Changing a nanobody's interface with an N-acetyltransferase domain

The target, an N-acetyltransferase domain-containing protein from Chloroflexota: MTRIQYTETDQQGLDLIGALWQKLNEHHKVRSQQFESHYDKMTFEMRKEELLDKSEKGTMRIDLARDVNTGKLVGYCVSTVSRDRQGEIESIYIETDYRRSGIGDSFMKRALRWMDDLSVTKIKLEVGVGNEEVFAFYKLYDFYPRSTILWQVETREADKTG

The starting binder, a nanobody (VHH) of 120 residues: QVQLQESGGGLVQPGGSLRLSCAASGSFDLGFSMGWYRQDPGKGRELVALIYDGEDTYYAGSVKGRFTISRDNAKNTVYLEMSSLKPEDTAVYYCNAGVFGENNRAAAFWGQGTQVTVSS

The two are predicted to dock like this:
């Protein structure tokens, strides 16, 4: 039986997710179709700066999942709450071999409980193109697509002639 | 109580190599991560590399392919093998240990720092 220990930290522990974040970023790159270049340019340092900017304007919670038997860090969830009490689940990653162990549900319940304790009522998350299979998971917590953001591919010099 | 002691810093020419060591002492089993940060004067500390329980590693983009982090659990020591050093690698390098603290909260310990200077 796999035993999972959950640990909470704040933005001071953000560096701890670096290795797992790189795996998540590679997953997104492979599945992103026209936007592989975008994910190739993304570094953990850049993402960390974005998240720290959000925490200066609000607060951050990081949940970590560790396999008790091996000591391995096998998942994380980063959540933020803005000064205007808007919540966001910024990033979730779980190692492939540990999916179907209830870790995703535990992360969501912890994040949503934290936001409820802070009286947050507006909560969002983003799903990258190519990763839409997770909609069924997030639907369990009443998340539904509301809008879609489209980006122009970064070859705009060619576009200026059309 | 955890104490971290760095060694191995010094002056090296561009393209050279150094090996930093960080010996941990006190009451802990190396924790769930150890790593190296560096700091330029007047700036915050920058993460360079981490090594976790369970063998995963992380490297900052600026050092990936040039630096290698490793640990020796028998000696409670983490190493940073630095090669192809550049002037921009000049900094004070700090050892860091992340441990599980009380009440399921992470805690961090820091060494005193060791100077690395890469002169052109």
């Amino acid at each position: 039986m796999t035993r999972i220990q959950y640990t909470e930290t704040d933005q001071q522990g953000l560096d701890l997710i670096g290795a797992l974040w790189q795996k998540l970023n590679e997953h997104h790159k492979v599945r992103s179709q026209q936007f592989e270049s975008h994910y190739d340019k993304m570094t953990f340092e850049m993402r960390k700066e974005e998240l720290l900017d959000k925490s200066e304007k609000g607060t951050m919670r990081i949940d970590l999942a560790r396999d008790v038997n091996t000591g391995k860090l096998v998942g994380y969830c980063v959540s933020t709450v803005s000064r205007d009490r808007q919540g966001e689940i910024e990033s979730i990653y779980i190692e492939t071999d540990y999916r179907r162990s209830g870790i995703g549900d535990s992360f969501m319940k912890r994040a949503l409980r934290w936001m409820d304790d802070l009286s947050v009522t507006k909560i969002k998350l983003e799903v990258g193109v190519g990763n839409e299979e997770v909609f069924a998971f997030y639907k369990l917590y009443d998340f539904y697509p509301r809008s879609t953001i489209l980006w122009q591919v970064e070859t705009r010099e060619a576009d200026k002639t059309g | 109580q955890v104490q971290l002691q760095e060694s191995g810093g010094g002056l090296v020419q561009p393209g050279g190599s150094l090996r930093l060591s960080c010996a941990a002492s006190g009451s802990f089993d190396l924790g769930f991560s150890m790593g190296w940060y560096r700091q330029d004067p007047g700036k915050g500390r920058e993460l360079v590399a981490l090594i976790y329980d369970g063998e995963d590693t992380y490297y900052a983009g600026s050092v990936k392919g040039r630096f290698t982090i490793s640990r020796d659990n028998a000696k409670n020591t983490v190493y940073l093998e630095m090669s192809s050093l550049k002037p921009e690698d000049t900094a004070v390098y700090y050892c860091n240990a992340g441990v599980f603290g009380e009440n399921n909260r992470a805690a961090a310990f820091w060494g005193q720092g060791t100077q690395v200077t890469v002169s052109s």

Residues are numbered sequentially along each chain, not by an antibody scheme. Every structure and binding effect described here is computed rather than measured.

The site spans a helical surface of the target and neighboring strands. On the helical side, the binder's framework residues Y37, L47 and L50 (the last at the start of CDR2) surround target D15, and Y37 hydrogen bonds to it. Binder F32 and Y52 meet target L16, while binder Y58 covers target G18, A19, Q22 and F44. Binder D56 forms a salt bridge with target K23 but also lies near the like charge of target E95. On the strand side, CDR3 places F100 against target T7 and R66, and N104 makes a backbone hydrogen bond with target E8.

Each variant is made from, and compared with, the best design so far, called the parent.

Variant 1. The binder bearing Y58W/N104D is predicted to engage the target far less tightly than the parent does. In the parent, Y58 of CDR2 lies across target G18, A19, Q22 and F44 and hydrogen bonds to E45, while N104 of CDR3 pairs with the backbone of target E8. The variant has no reliable placement on the target. Tryptophan is bulkier and lacks tyrosine's hydroxyl, and aspartate brings a negative charge toward E8. Either could be responsible, and the starting design remains the parent.

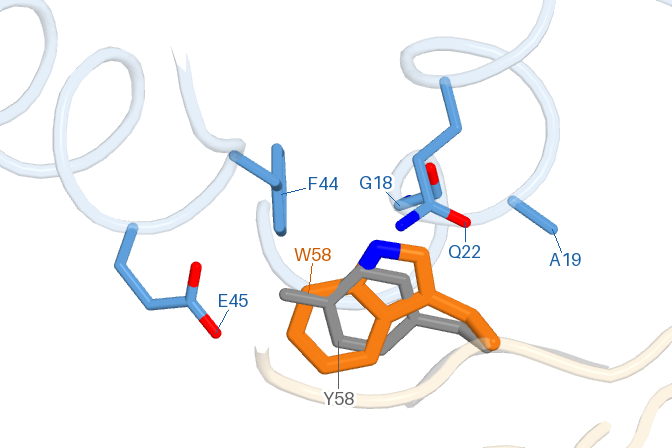
Y58W near target G18, A19, Q22, F44 and E45, with the old side chain gray, the new one orange and the target's residues blue. Throughout, dashed lines are the polar contacts of just the one model drawn; the discussion ignores those that don't recur across predictions.

Variant 2. Here is what Y52A does to this binder: it sharply lowers predicted affinity. Y52, in CDR2, rests against target L16 and A19 and hydrogen bonds to the backbone of L16. Alanine can supply neither the ring's surface nor its hydroxyl, which probably explains why no convincing complex emerges. The change is dropped.

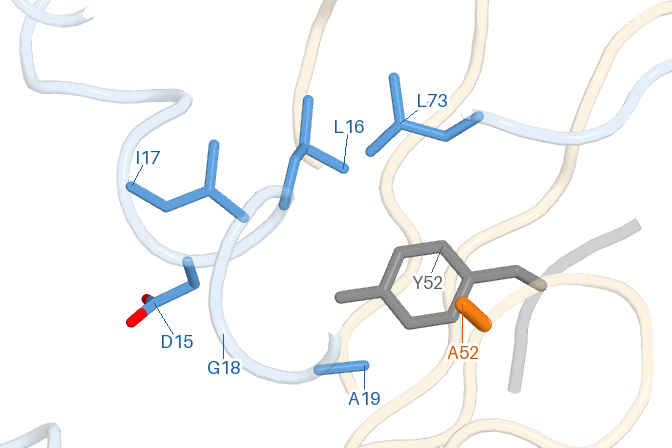
Y52A beside target D15, L16, A19 and L73.

Variant 3. As far as binding the target goes, L50F is expected to be highly detrimental. Binder L50 sits against target D15, as do Y37 and L47, and with phenylalanine there the bound arrangement becomes uncertain. The change preserves hydrophobic character, so the likely trouble is shape: a larger, rigid ring may not fit in this shared space. Leucine stays.

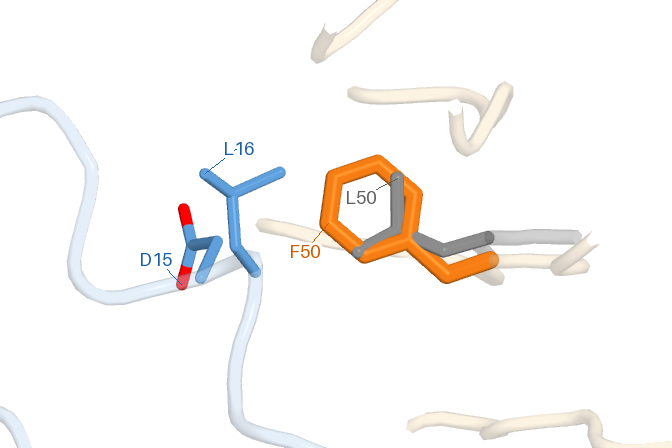
L50F next to target D15 and L16.

Variant 4. With Y52S/Y58N, the modelled binder holds the target much more weakly than the parent does. Both CDR2 rings, which together cover the target from L16 to Q22 and reach F44, give way to small polar side chains, and no dependable pose remains. Serine and asparagine can form hydrogen bonds but probably cannot replace that broad contact. The cost of each change is not separated, and neither is kept.

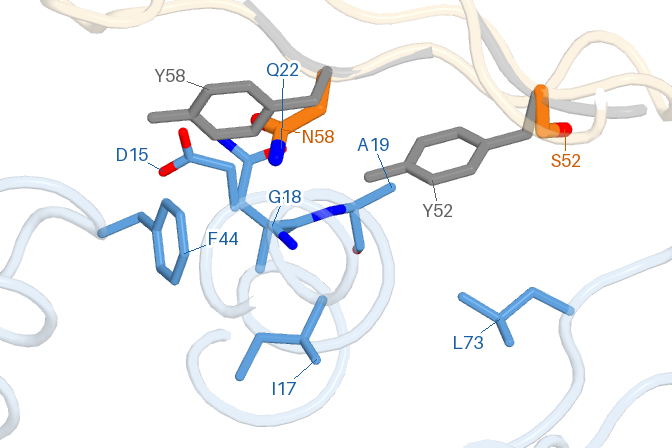
Y52S/Y58N with target D15, G18, A19, Q22, F44 and L73.

Variant 5. The effect of R105D is a steep fall in predicted affinity. R105, in CDR3, only grazes target T7 and E8, yet the variant cannot be placed with confidence. So light a contact does not explain the loss, but charge may: the change turns a positive side chain negative beside the acidic E8. The parent keeps its arginine.

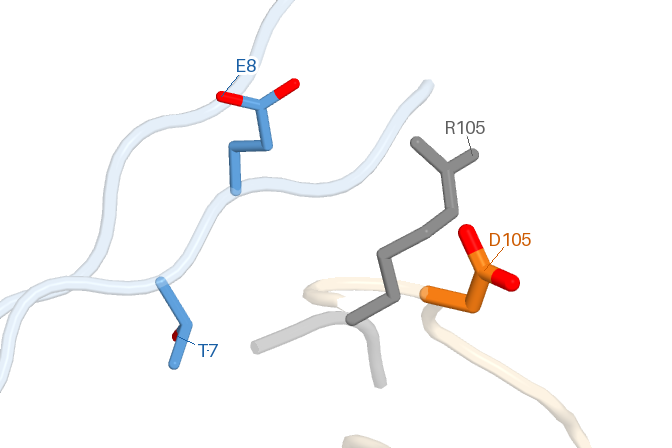
R105D near target T7 and E8.

Variant 6. For binding, F100D is computed to be very harmful. The ring of F100, in CDR3, lies against target T7 and R66. Aspartate might seem a natural partner for that arginine, but no trustworthy complex results. The position probably needs nonpolar surface, and a short, charged side chain is costly to shield from water. The parent is unchanged.

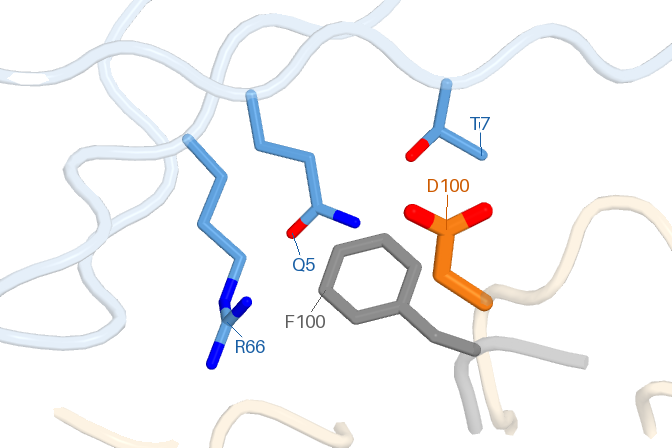
F100D facing target Q5, T7 and R66.

Variant 7. The binder carrying L30T is predicted to engage the target more tightly than the parent does. L30, in CDR1, has no consistent target contact, and T30 just brushes target R66. A smaller, more polar residue may suit the surroundings of that arginine or let the loop settle differently, although the new contact is too faint to account for the gain by itself. This variant becomes the parent.

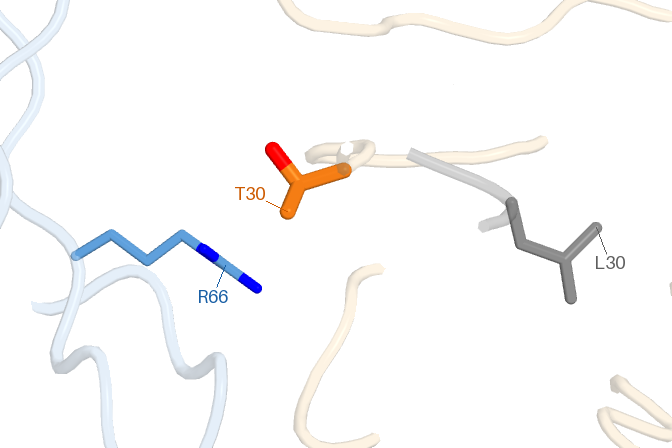
L30T beside target R66.

Variant 8. What T57E does is lower the predicted affinity. Threonine and glutamate at this CDR2 position both make only glancing contact with target A19, so the contacts do not explain the result. An added negative charge next to binder D56 may be unfavorable, but that is conjecture. T57 is retained.

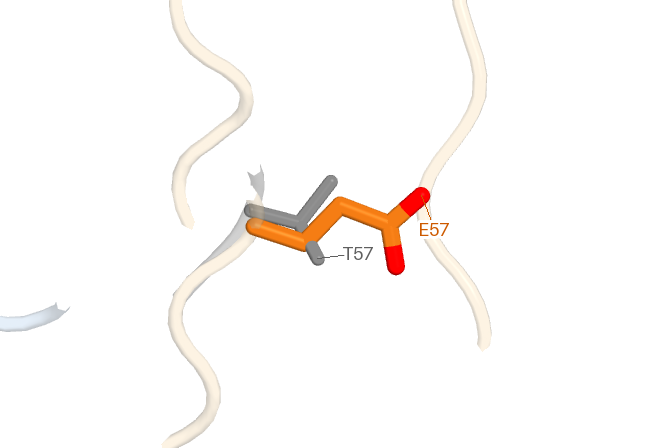
T57E, with no target residue close enough to be drawn.

Variant 9. As far as modelled binding goes, Y52L is severely detrimental. In the current parent, Y52 touches target L73 as well as L16 and A19, and still hydrogen bonds to the L16 backbone. Leucine offers a sizable hydrophobic side chain, yet gives no credible pose. Taken with Y52A, this suggests that the position needs tyrosine's flat ring, its hydroxyl or both. The change is discarded.

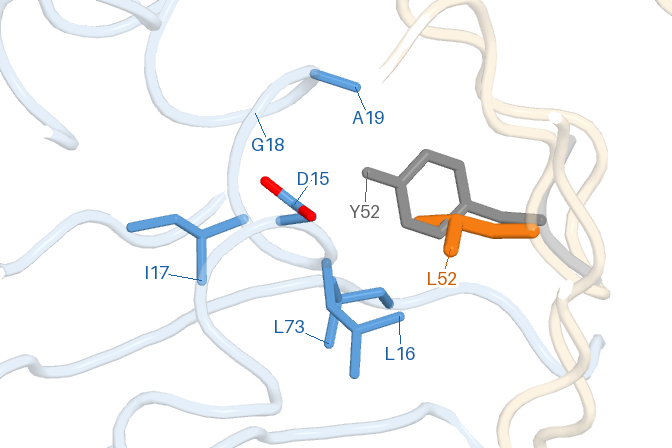
Y52L among target D15, L16, A19 and L73.

Variant 10. The binder with D53G is expected to grip the target far less tightly than the parent does. D53, in CDR2, forms a salt bridge with target R66 and leans against G71 in a target loop. Glycine removes the charged side chain and makes the backbone more flexible, and either effect could explain why the variant has no well-defined position on the target. D53 stays.

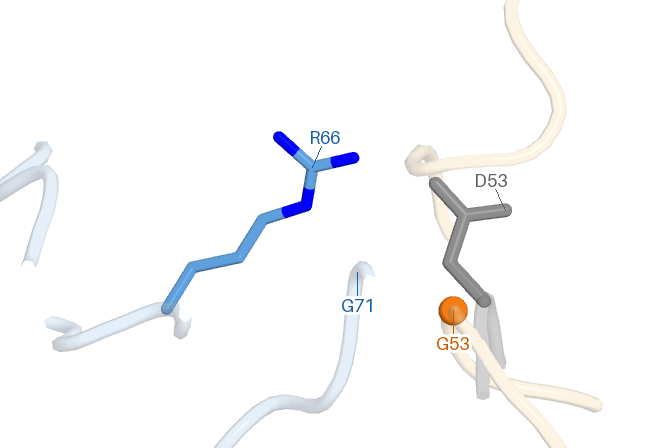
D53G near target R66 and G71.

Variant 11. Here is what F100L/A106V does: it raises predicted affinity. Both changes lie in CDR3. L100 keeps the contact that F100 has with target T7, which fits the idea that this position needs nonpolar surface but not necessarily a ring. V106 preserves alanine's backbone hydrogen bond with target E8, and its larger side chain reaches target L16. Elsewhere, binder G54 gains a backbone hydrogen bond with target G71, and binder N104 settles against T7. The added hydrophobic contact is a plausible contributor, but neither change is tested alone. Both pass into the new parent.

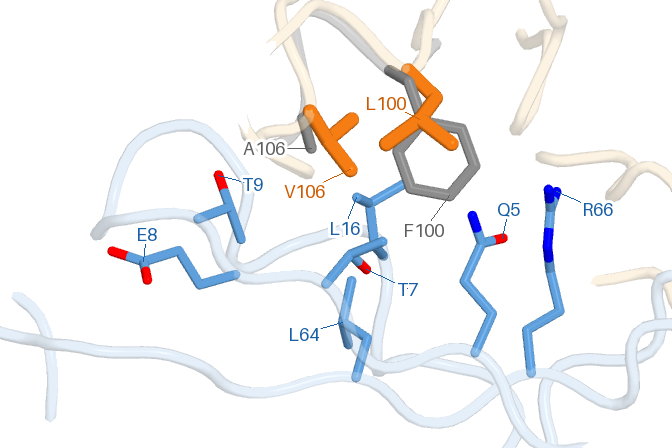
F100L/A106V with target T7, E8, T9, L16, L64 and R66.

Variant 12. In terms of binding, F32E/E102P is predicted to be detrimental. F32, in CDR1, nestles against target L16, L64 and R66. E32 keeps L16 and forms a salt bridge with R66, but loses L64. Position 102, in CDR3, makes no lasting contact with either side chain. New hydrogen bonds link binder Y52 to the backbone of target D15, and the backbone of binder Y59 to target Q22. However, binder D53 loses its own bridge to R66, Y37 its packing against D15, and Y52 its contact with L73. The glutamate may merely displace an existing salt bridge while giving up hydrophobic contact, though proline could also disturb CDR3. Neither change is kept.

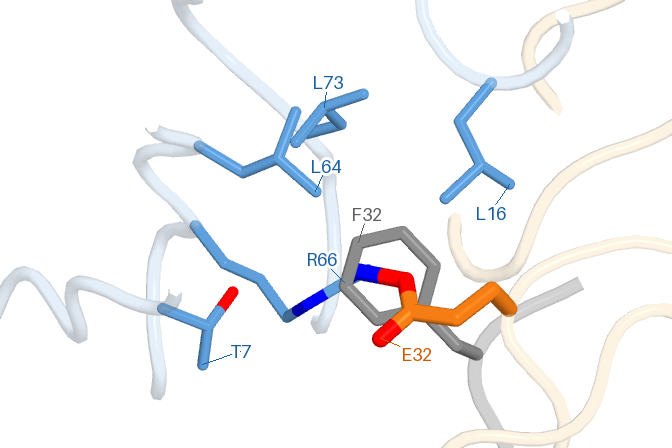
F32E beside target T7, L16, L64, R66 and L73.

Variant 13. The binder bearing F32Y/Y58D has a much weaker predicted hold on the target than the parent has. The first change adds a hydroxyl to the ring facing target L16, L64 and R66. The second replaces the ring over target G18, A19, Q22 and F44 with a small acid. No reliable complex is found. Losing the Y58 ring is the more drastic chemical step, but this pair alone cannot assign the cause. The parent stands.

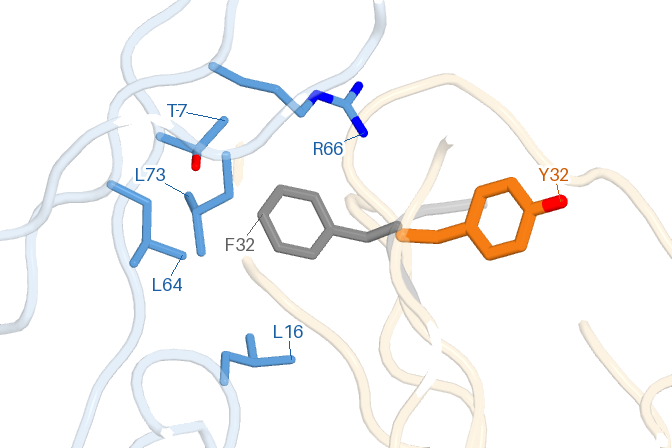
F32Y near target T7, L16, L64, R66 and L73.

Variant 14. The effect of G98Y is to raise computed affinity. G98, in CDR3, has no side chain and no steady contact. Tyrosine reaches target G13 and L16 and hydrogen bonds to the backbone of Q12, apparently filling unused space. Its neighbors adjust: binder F32 trades target L16 for T7, V106 gains contact with target T9, and the backbone bond between binder G54 and target G71 disappears. This variant is the new parent.

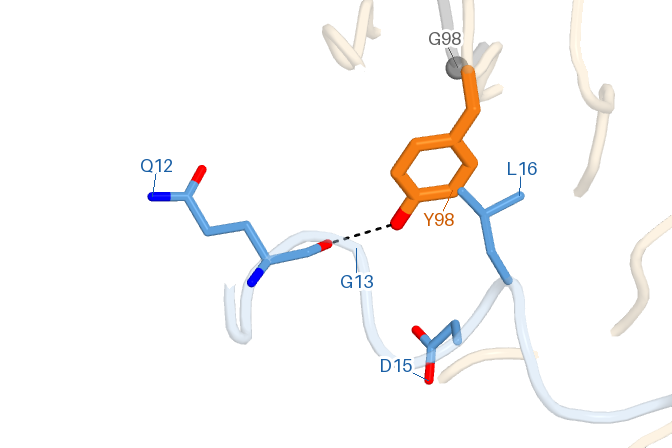
G98Y with target Q12, G13, D15 and L16.

Variant 15. As far as binding the target goes, F32Y/S33A is predicted to be beneficial. In CDR1, Y32 retains phenylalanine's contacts with target T7, L64 and R66, adds L73, and hydrogen bonds to T7. A33, like serine, only skims target L16. Binder T30 now rests against R66, R105 gains a salt bridge with target D10, and V106 exchanges packing against T9 for a backbone hydrogen bond to it. Hydrogen bonds from the binder's G31 backbone to R66, and from Y98 to Q12, are lost. Tyrosine seems suited to this partly polar patch, though the credit cannot be divided between the changes. Its acceptance here suggests that Y58D is the main liability in variant 13, although the parents differ. Both changes are kept.

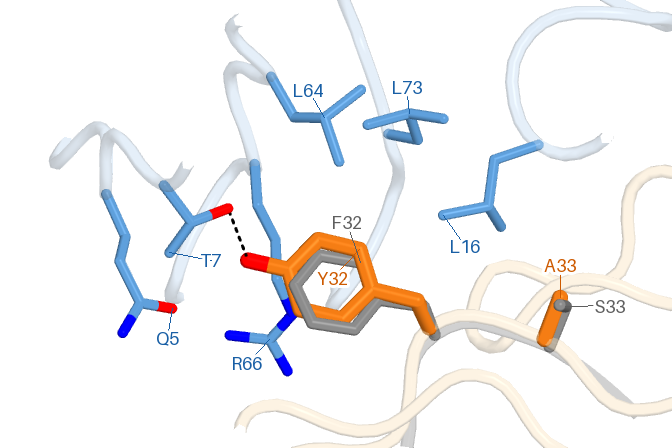
F32Y/S33A with target T7, L16, L64, R66 and L73.

The best design overall is variant 15, which carries L30T/F32Y/S33A/G98Y/F100L/A106V. It has a confidently modelled interface and is predicted to bind far better than the starting nanobody.

Its sequence: QVQLQESGGGLVQPGGSLRLSCAASGSFDTGYAMGWYRQDPGKGRELVALIYDGEDTYYAGSVKGRFTISRDNAKNTVYLEMSSLKPEDTAVYYCNAYVLGENNRVAAFWGQGTQVTVSS

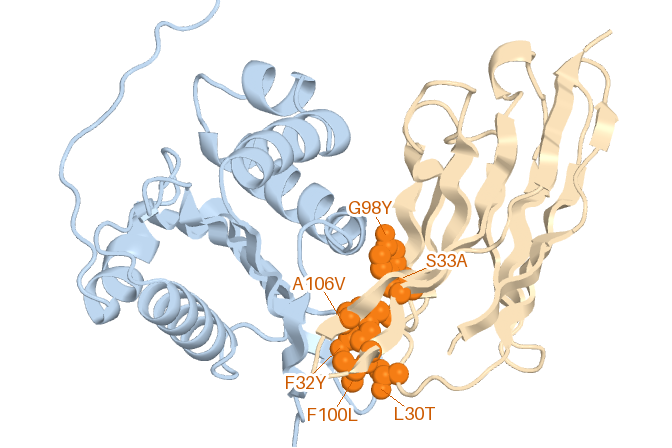
The final complex, with the target pale blue, the binder pale orange and the side chains that differ from the start shown as orange spheres.

On the target's helical side, the predictions favor keeping the binder's original residues: Y37, L47 and L50 around D15, Y52 against L16, A19 and L73, and Y58 over G18, A19, Q22 and F44. The case for Y52 is direct, whereas Y58 is only ever changed alongside another residue. They also favor tyrosine at binder position 98, where it covers target G13 and L16.

On the strand side, the predictions favor a nonpolar residue at binder position 100 against target T7, and an aromatic ring at 32 against T7, L64 and R66, with threonine nearby at 30. Binder N104 and V106 pair with the backbone of target E8, and the valine also contacts L64. Charges should be complementary, with binder D53 facing target R66 and binder R105 facing target E8 and D10.

The predictions argue against a bulky ring at binder position 50, smaller side chains at 52, glycine at 53, and acids at 57, 100 or 105. Acids at 32, 58 and 104 also appear in weaker-ranked variants, though always with a second change. Overall, they favor adding close-fitting contact from CDR1 and CDR3 while leaving the CDR2 contacts intact.